A glutamate projects from a helix of 7-cyano-7-deazaguanine synthase from Cupriavidus taiwanensis, placing a negative charge beside a patch of alanine, leucine and methionine side chains. This site is the target for a helical minibinder of 72 residues.

Target sequence: MTQRAIVLLSGGLDSATVLAMARAQGFETYALSMRYGQRHSSELEAAKRVAAALGAVRHEIVDLDLRRFGGSALTDDALEVPTDGASGGIPVTYVPARNTIMLSLALGWAEAVGGRDLFFGANAVDYSGYPDCRPEYVAAYETLANLATKAGVEGDRFRVHAPIIDMTKGEIIRAGIALGVDYSLTVSCYQADDDGRACGVCDSCRIRRAGFEAAGVPDPTRYQAAA

Starting binder sequence: SLKKRIHRRLFQSFRASRSALQRGKINEAQRGAIFDRLIEMLASVNAADEEADRPLYRRIQEEGNRIYDFGQ

Modelled complex:
């Protein structure tokens, strides 16, 4: 009996660890990545490397042009040049409904291939400002998944897993190393160059660097030359 | 397989220890010690051969179950 899981895979440190955790639990893993308006795809190239290294049986990259909607510094060029109002609780790097969109694509794929398990890298410790990274969101989405599918309505229930939701970055790294994850394959930087070298100065780089320090592990990240 | 069941229990135990912290059953030092032990167990299972090292796997399974039950 083969248990199939869909794993959201961004090419970053967190999602790579989640893929390894799903594999370790015996799931046949199907990796899903989204290209949502980013011009540069070093993160998606990293996702391909990670999927191959961790033995995903399929890796699908879905194009979804979120630039049509705007509303995030990651998808809207106008927001990357804000004058005012870029403050407050939810960061400007939040992409509206990103995890809901991604999980819904994953849900459709899971039902199509006979899988019932969805894995994603939601983390409430480092990303507490993101509404779609909270435990109550995960629970609500699982309820939705079982109401929204033929399989779920018929009692063949879906499960939504966020295995790193309560872990610090250092803890995530230590778990991934125990599972054989090579973090040199990953790209977490918001402003990575074409070769996947990290800028070293964005929030993601800062969190990543601190994570390797906390884990007591040499930082394998390749950094861009300082200006 | 036994390896798969152990992995699932260890991941459940990570979450249970965090829950126990939030409920005030343990403090952060205790949670950290449990986390460290769970990581050692995870690494041991992944480095070992299930067929050749079955007694090790059984001992880890027993300890994993105890940690999980404690965190409940």

All structures and outcomes here come from computation rather than measurement.

The glutamate is target E171, which initially forms salt bridges with binder R18 and R31. The binder's first helix runs from target A24 and Q25 to the loop containing target D166, while its second covers target R174, A175, A178 and L179. Each mutant is made from and compared with the parent, meaning the best design so far.

## Mutant 1: E62R

The predicted effect of E62R on binding is neutral. Position 62 lies on the binder's third helix, where neither glutamate nor arginine keeps steady contact with the target. That probably explains why even a charge reversal matters so little. The parent is retained.

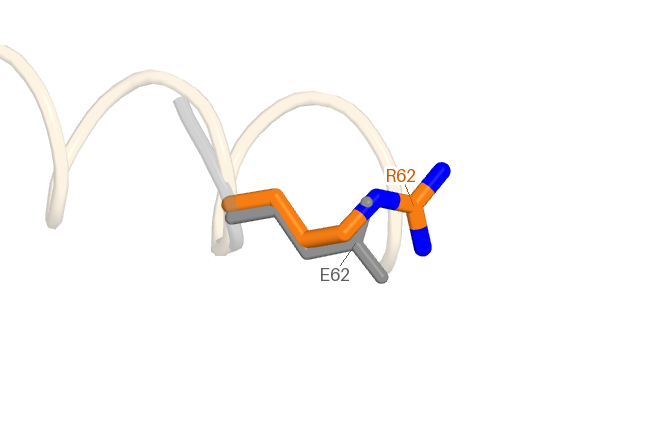
The E62R swap, with the old side chain gray and the new one orange; target residues, otherwise blue, are too distant to appear. Throughout, dashed lines are the polar contacts of just the one model drawn; only those that persist from model to model count as bonds in the text.

## Mutant 2: R8L, F11M and F35K

Together, R8L, F11M and F35K are predicted to hurt binding greatly. On the first helix, leucine loses the hydrogen bond from binder R8 to the backbone of target Q25. Binder F11 lies against target M21, Q25 and L179, whereas methionine reaches only M21.

On the second helix, lysine gains a salt bridge to target E171 and a hydrogen bond to the target D166 backbone, but gives up the ring's contact with target R174. The binder shifts, and its R31 pairs with target D166 instead of E171. Lost aromatic packing is a plausible cause, although no single swap can be blamed. None is kept.

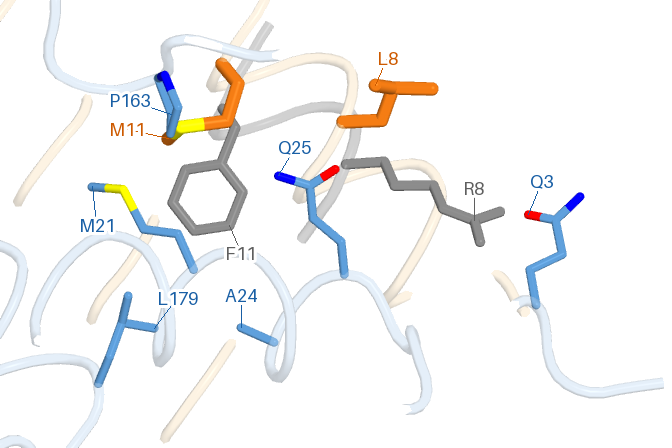
The F11M and R8L swaps, with target residues including M21, A24, Q25 and L179.

## Mutant 3: K4Q, R18H and N46W

Modelled binding strength for the K4Q, R18H and N46W mutant seems level with the parent. Glutamine preserves the contacts of binder K4 with target Q25 and G26. Histidine at binder position 18 still touches target D166, but lacks arginine's hydrogen bond to that backbone and its salt bridge to target E171.

On the second helix, tryptophan adds contacts with target R23 and A24, and bonds to the backbone of target L179 in place of A178. Gains and losses may cancel. The parent stays.

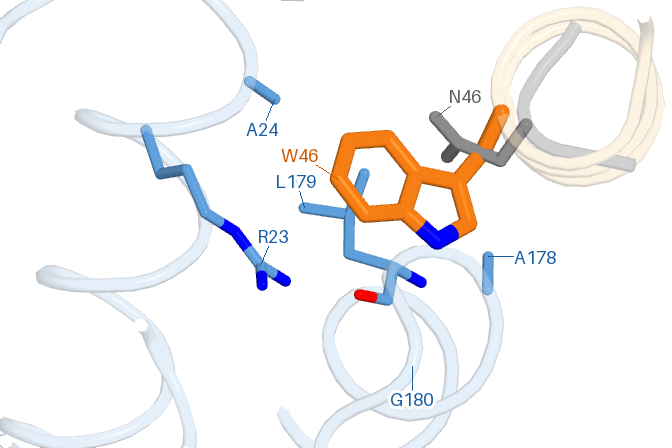
The N46W swap beside target R23, A24, A178, L179 and G180.

## Mutant 4: L42V

The computed effect of L42V on binding is negative. Both side chains meet target A178 and L179 from the second helix, but neighbouring binder A43 loses contact with A178 in the mutant. Valine is a carbon smaller and may fill this hydrophobic space less completely. The swap is dropped.

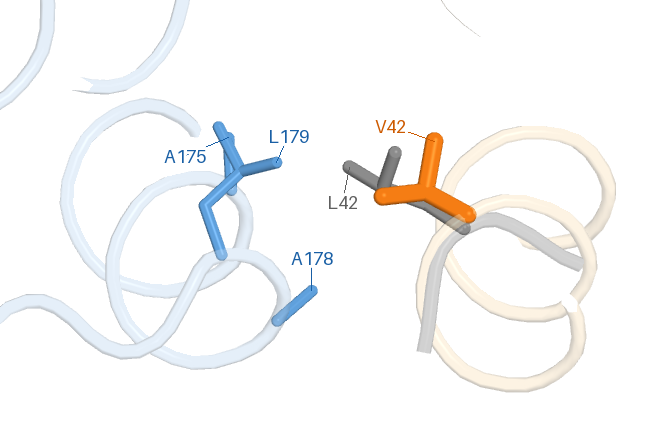
The L42V swap facing target A175, A178 and L179.

## Mutant 5: R15H

The R15H swap is predicted to help binding slightly. Arginine at this first-helix position donates a hydrogen bond to the backbone of target A162. Histidine instead bonds to target D166 and the backbone of target P163, resting against both residues. A compact polar ring appears to suit this loop better than a long, flexible chain. This mutant becomes the parent.

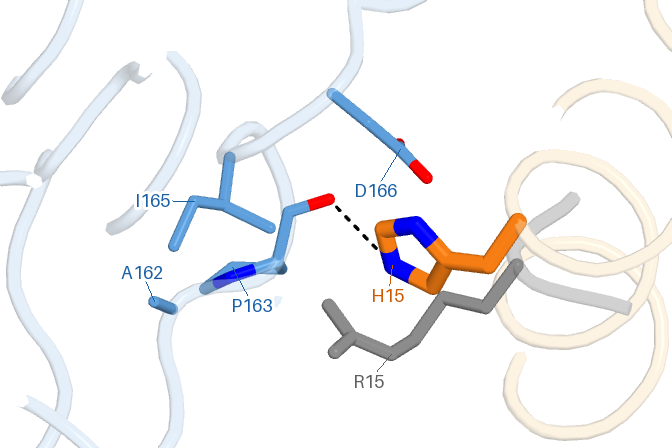
The R15H swap near target A162, P163, I165 and D166.

## Mutant 6: N46F

Predicted binding strength for N46F is far lower than for the parent. Phenylalanine touches target A178, L179 and G180, but cannot reproduce asparagine's hydrogen bond to the A178 backbone. Farther away, binder H15 loses its bonds to target P163 and D166.

Size alone is an unlikely explanation, since tryptophan, which can donate a hydrogen bond, is tolerated here alongside other swaps in mutant 3. A polar group may help seat this end of the helix. Asparagine stays.

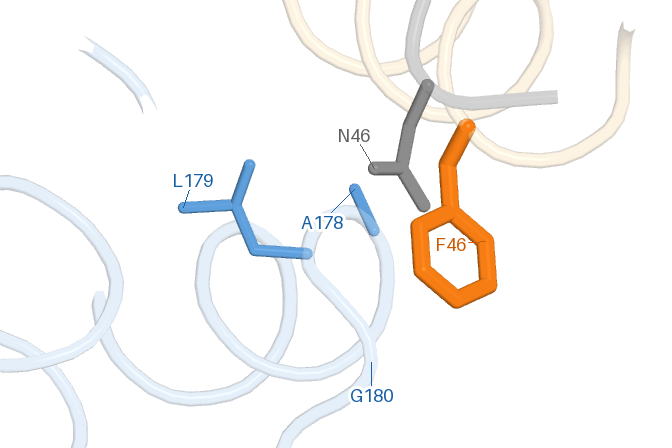
The N46F swap with target A178, L179 and G180.

## Mutant 7: H15F

The expected effect of H15F on binding is strongly negative. Phenylalanine keeps contact with target P163 but forms none of histidine's hydrogen bonds, and binder F11 loses touch with target A24 and L179. Both arginine and histidine bond to the target loop, which suggests that it needs a polar partner more than a ring. Histidine is retained.

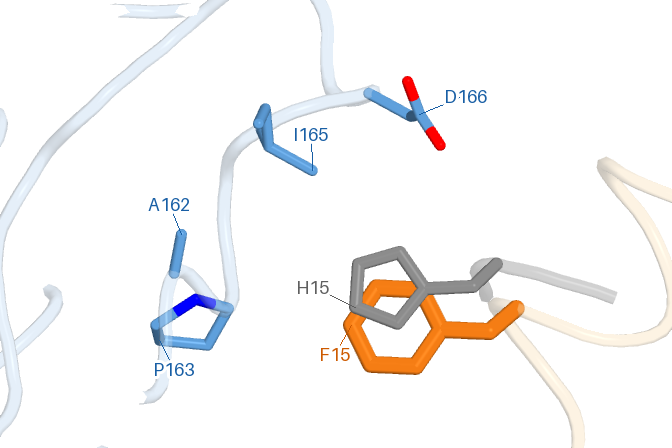
The H15F swap beside target A162, P163, I165 and D166.

## Mutant 8: H7F

In the prediction, H7F neither helps nor hurts binding. Histidine on the first helix touches target A24 and donates a hydrogen bond to its backbone. Phenylalanine forfeits the bond but spreads across target A24, Q25 and L179. The wider contact may compensate, even though binder R8 also loses its bond to target Q25. The parent is unchanged.

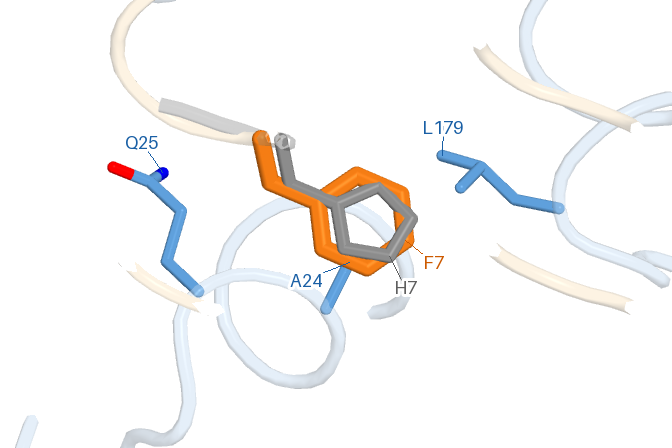
The H7F swap against target A24, Q25 and L179.

## Mutant 9: I39W

Computed binding strength for I39W seems far lower than for the parent. Isoleucine on the second helix fits against target R174 and A175. The tryptophan mutant cannot be placed reliably on the target, so its contacts are unknown. Its large ring may simply not fit where the helices approach closely. The swap is rejected.

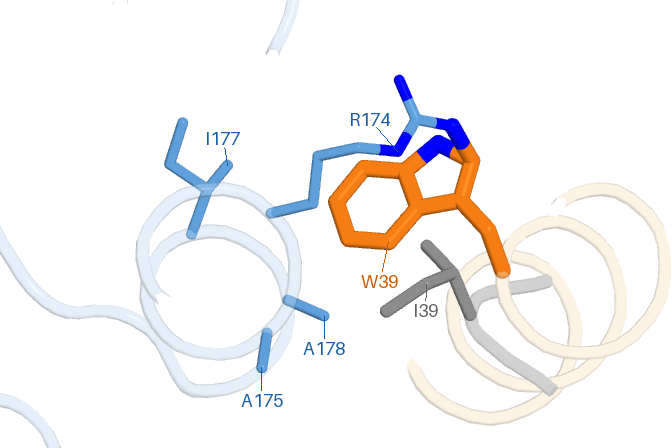
The I39W swap with target R174, A175, I177 and A178.

## Mutant 10: R31Y

The R31Y swap is expected to help binding. Arginine on the second helix forms a salt bridge with target E171, whereas tyrosine hydrogen-bonds to the glutamate and also lies against it. Binder F35 gains contact with target M167.

Exposed salt bridges often contribute little because water competes for both charges. Tyrosine may do better by covering surface while still offering a polar partner. The swap is carried forward.

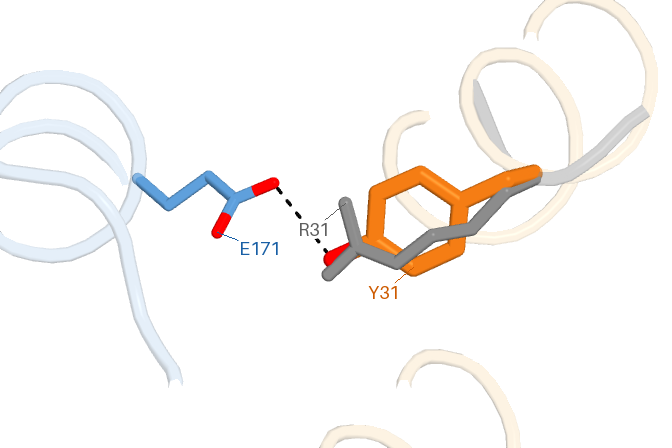
The R31Y swap next to target E171.

## Mutant 11: K4G, L42I and S44A

The combined effect of K4G, L42I and S44A on predicted binding is slightly positive. Binder K4 rests against target Q25 and G26, a region that glycine only grazes. Isoleucine at binder position 42 keeps contact with target A178 and L179 but not A175. Neither residue at binder position 44 steadily engages the target.

Elsewhere, binder F14 gains contact with target M167 and E171, and binder A43 with target A178. Isoleucine, unlike valine, preserves leucine's bulk, and alanine favors helices, but the credit cannot be assigned to any one swap. All three enter the parent.

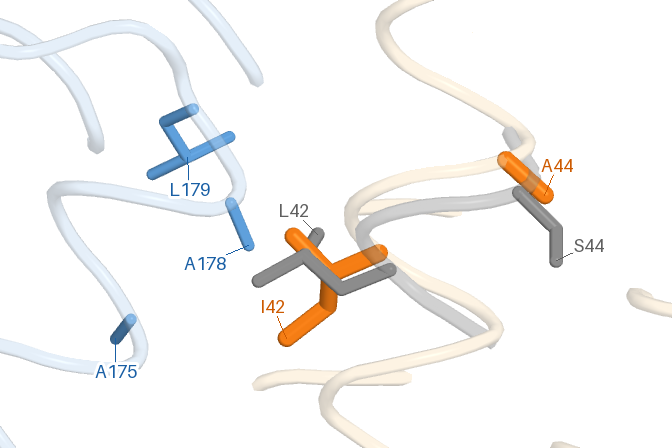
The L42I and S44A swaps, with target A175, A178 and L179.

## Mutant 12: H7V

Modelled binding strength for H7V is lower than for the parent. Valine still touches target A24 but cannot bond to its backbone, and binder F11 loses contact with target A24 and Q25. Unlike phenylalanine, valine seems too small to repay the missing bond with broader packing. Histidine stays.

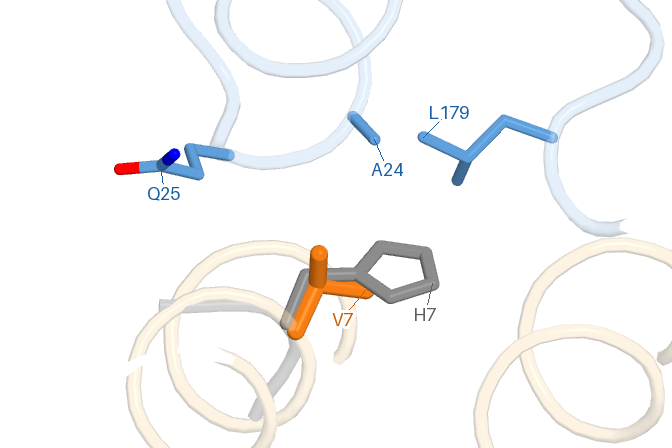
The H7V swap near target A24, Q25 and L179.

## Mutant 13: Y57L

The computed effect of Y57L on binding is slightly positive. Neither tyrosine nor leucine at this third-helix position touches the target consistently, so the contacts do not explain the gain. The mutant becomes the parent.

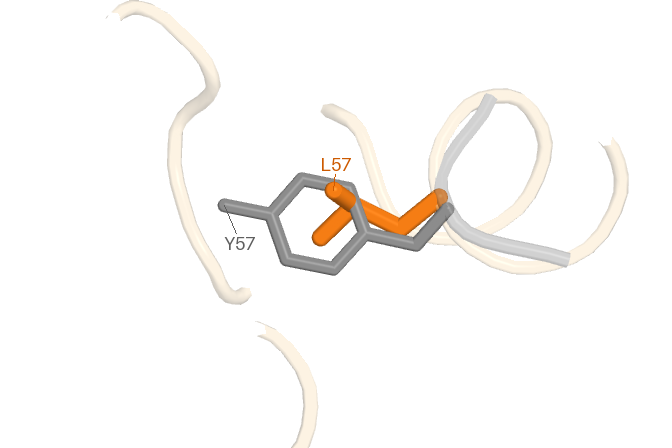
The Y57L swap, with no target residue near enough to be drawn.

## Mutant 14: A43V

The A43V swap is predicted neither to help nor to hurt binding. Both residues meet target A178 from the second helix. The added bulk finds no new partner, and some other contacts lapse, including that of binder N46 with target L179. There appears to be room for valine but no reward, and alanine is kept.

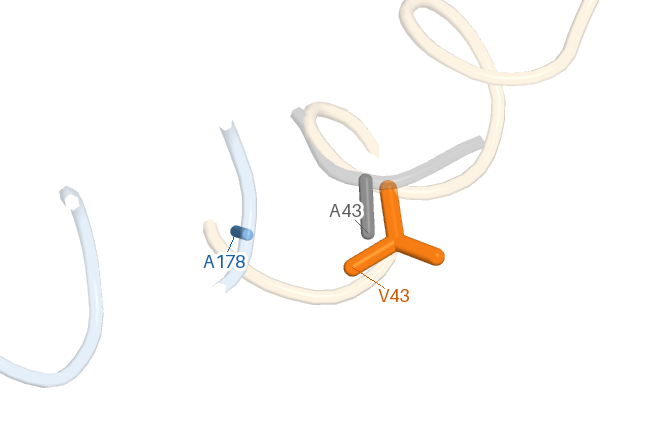
The A43V swap opposite target A178.

## Mutant 15: H7F in the updated parent

Expected binding strength for H7F seems level with the updated parent. Histidine now touches both target A24 and L179, as does phenylalanine. The mutant loses the hydrogen bond to the A24 backbone and the one from binder R8 to target Q25. Alongside the valine result, this suggests that a ring's reach matters more here than its hydrogen bond. The swap is not adopted.

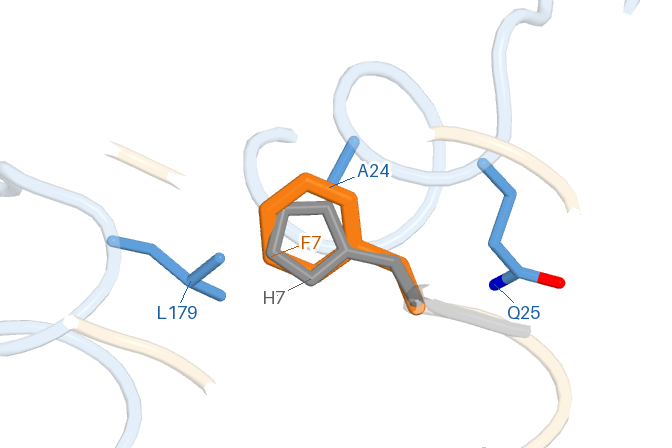
The H7F swap with target A24, Q25 and L179.

## The resulting design

The best design overall is mutant 13, which carries K4G, R15H, R31Y, L42I, S44A and Y57L. Its predicted binding is far better than that of the starting design, and its interface is modelled with confidence.

Final binder sequence: SLKGRIHRRLFQSFHASRSALQRGKINEAQYGAIFDRLIEMIAAVNAADEEADRPLLRRIQEEGNRIYDFGQ

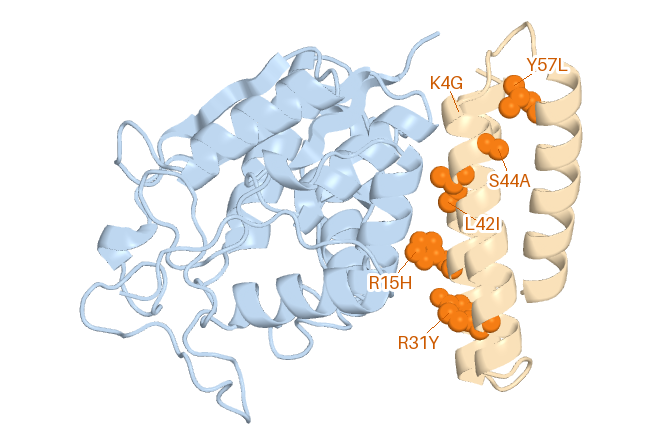
The whole final complex, with the target pale blue, the binder pale orange and the side chains that differ from the start as orange spheres.

The predictions favor a closely fitted hydrophobic centre. Binder F11 covers target M21, A24, Q25 and L179, while binder F35, I39, I42 and A43 follow the target helix from E171 to L179. Binder position 7 suits a ring, and position 42 a side chain of leucine's or isoleucine's size.

Around that centre, they favor well-placed polar groups: binder H15 for target P163 and D166, and binder Y31 for target E171. Binder R8 and R18 bond to the target backbone, and binder R18 and D36 form salt bridges with target E171 and R174 respectively, though none of these three is tested alone.

The predictions argue against valine at binder position 7 or 42, phenylalanine at 15 or 46, tryptophan at 39, and the combination of R8L, F11M and F35K.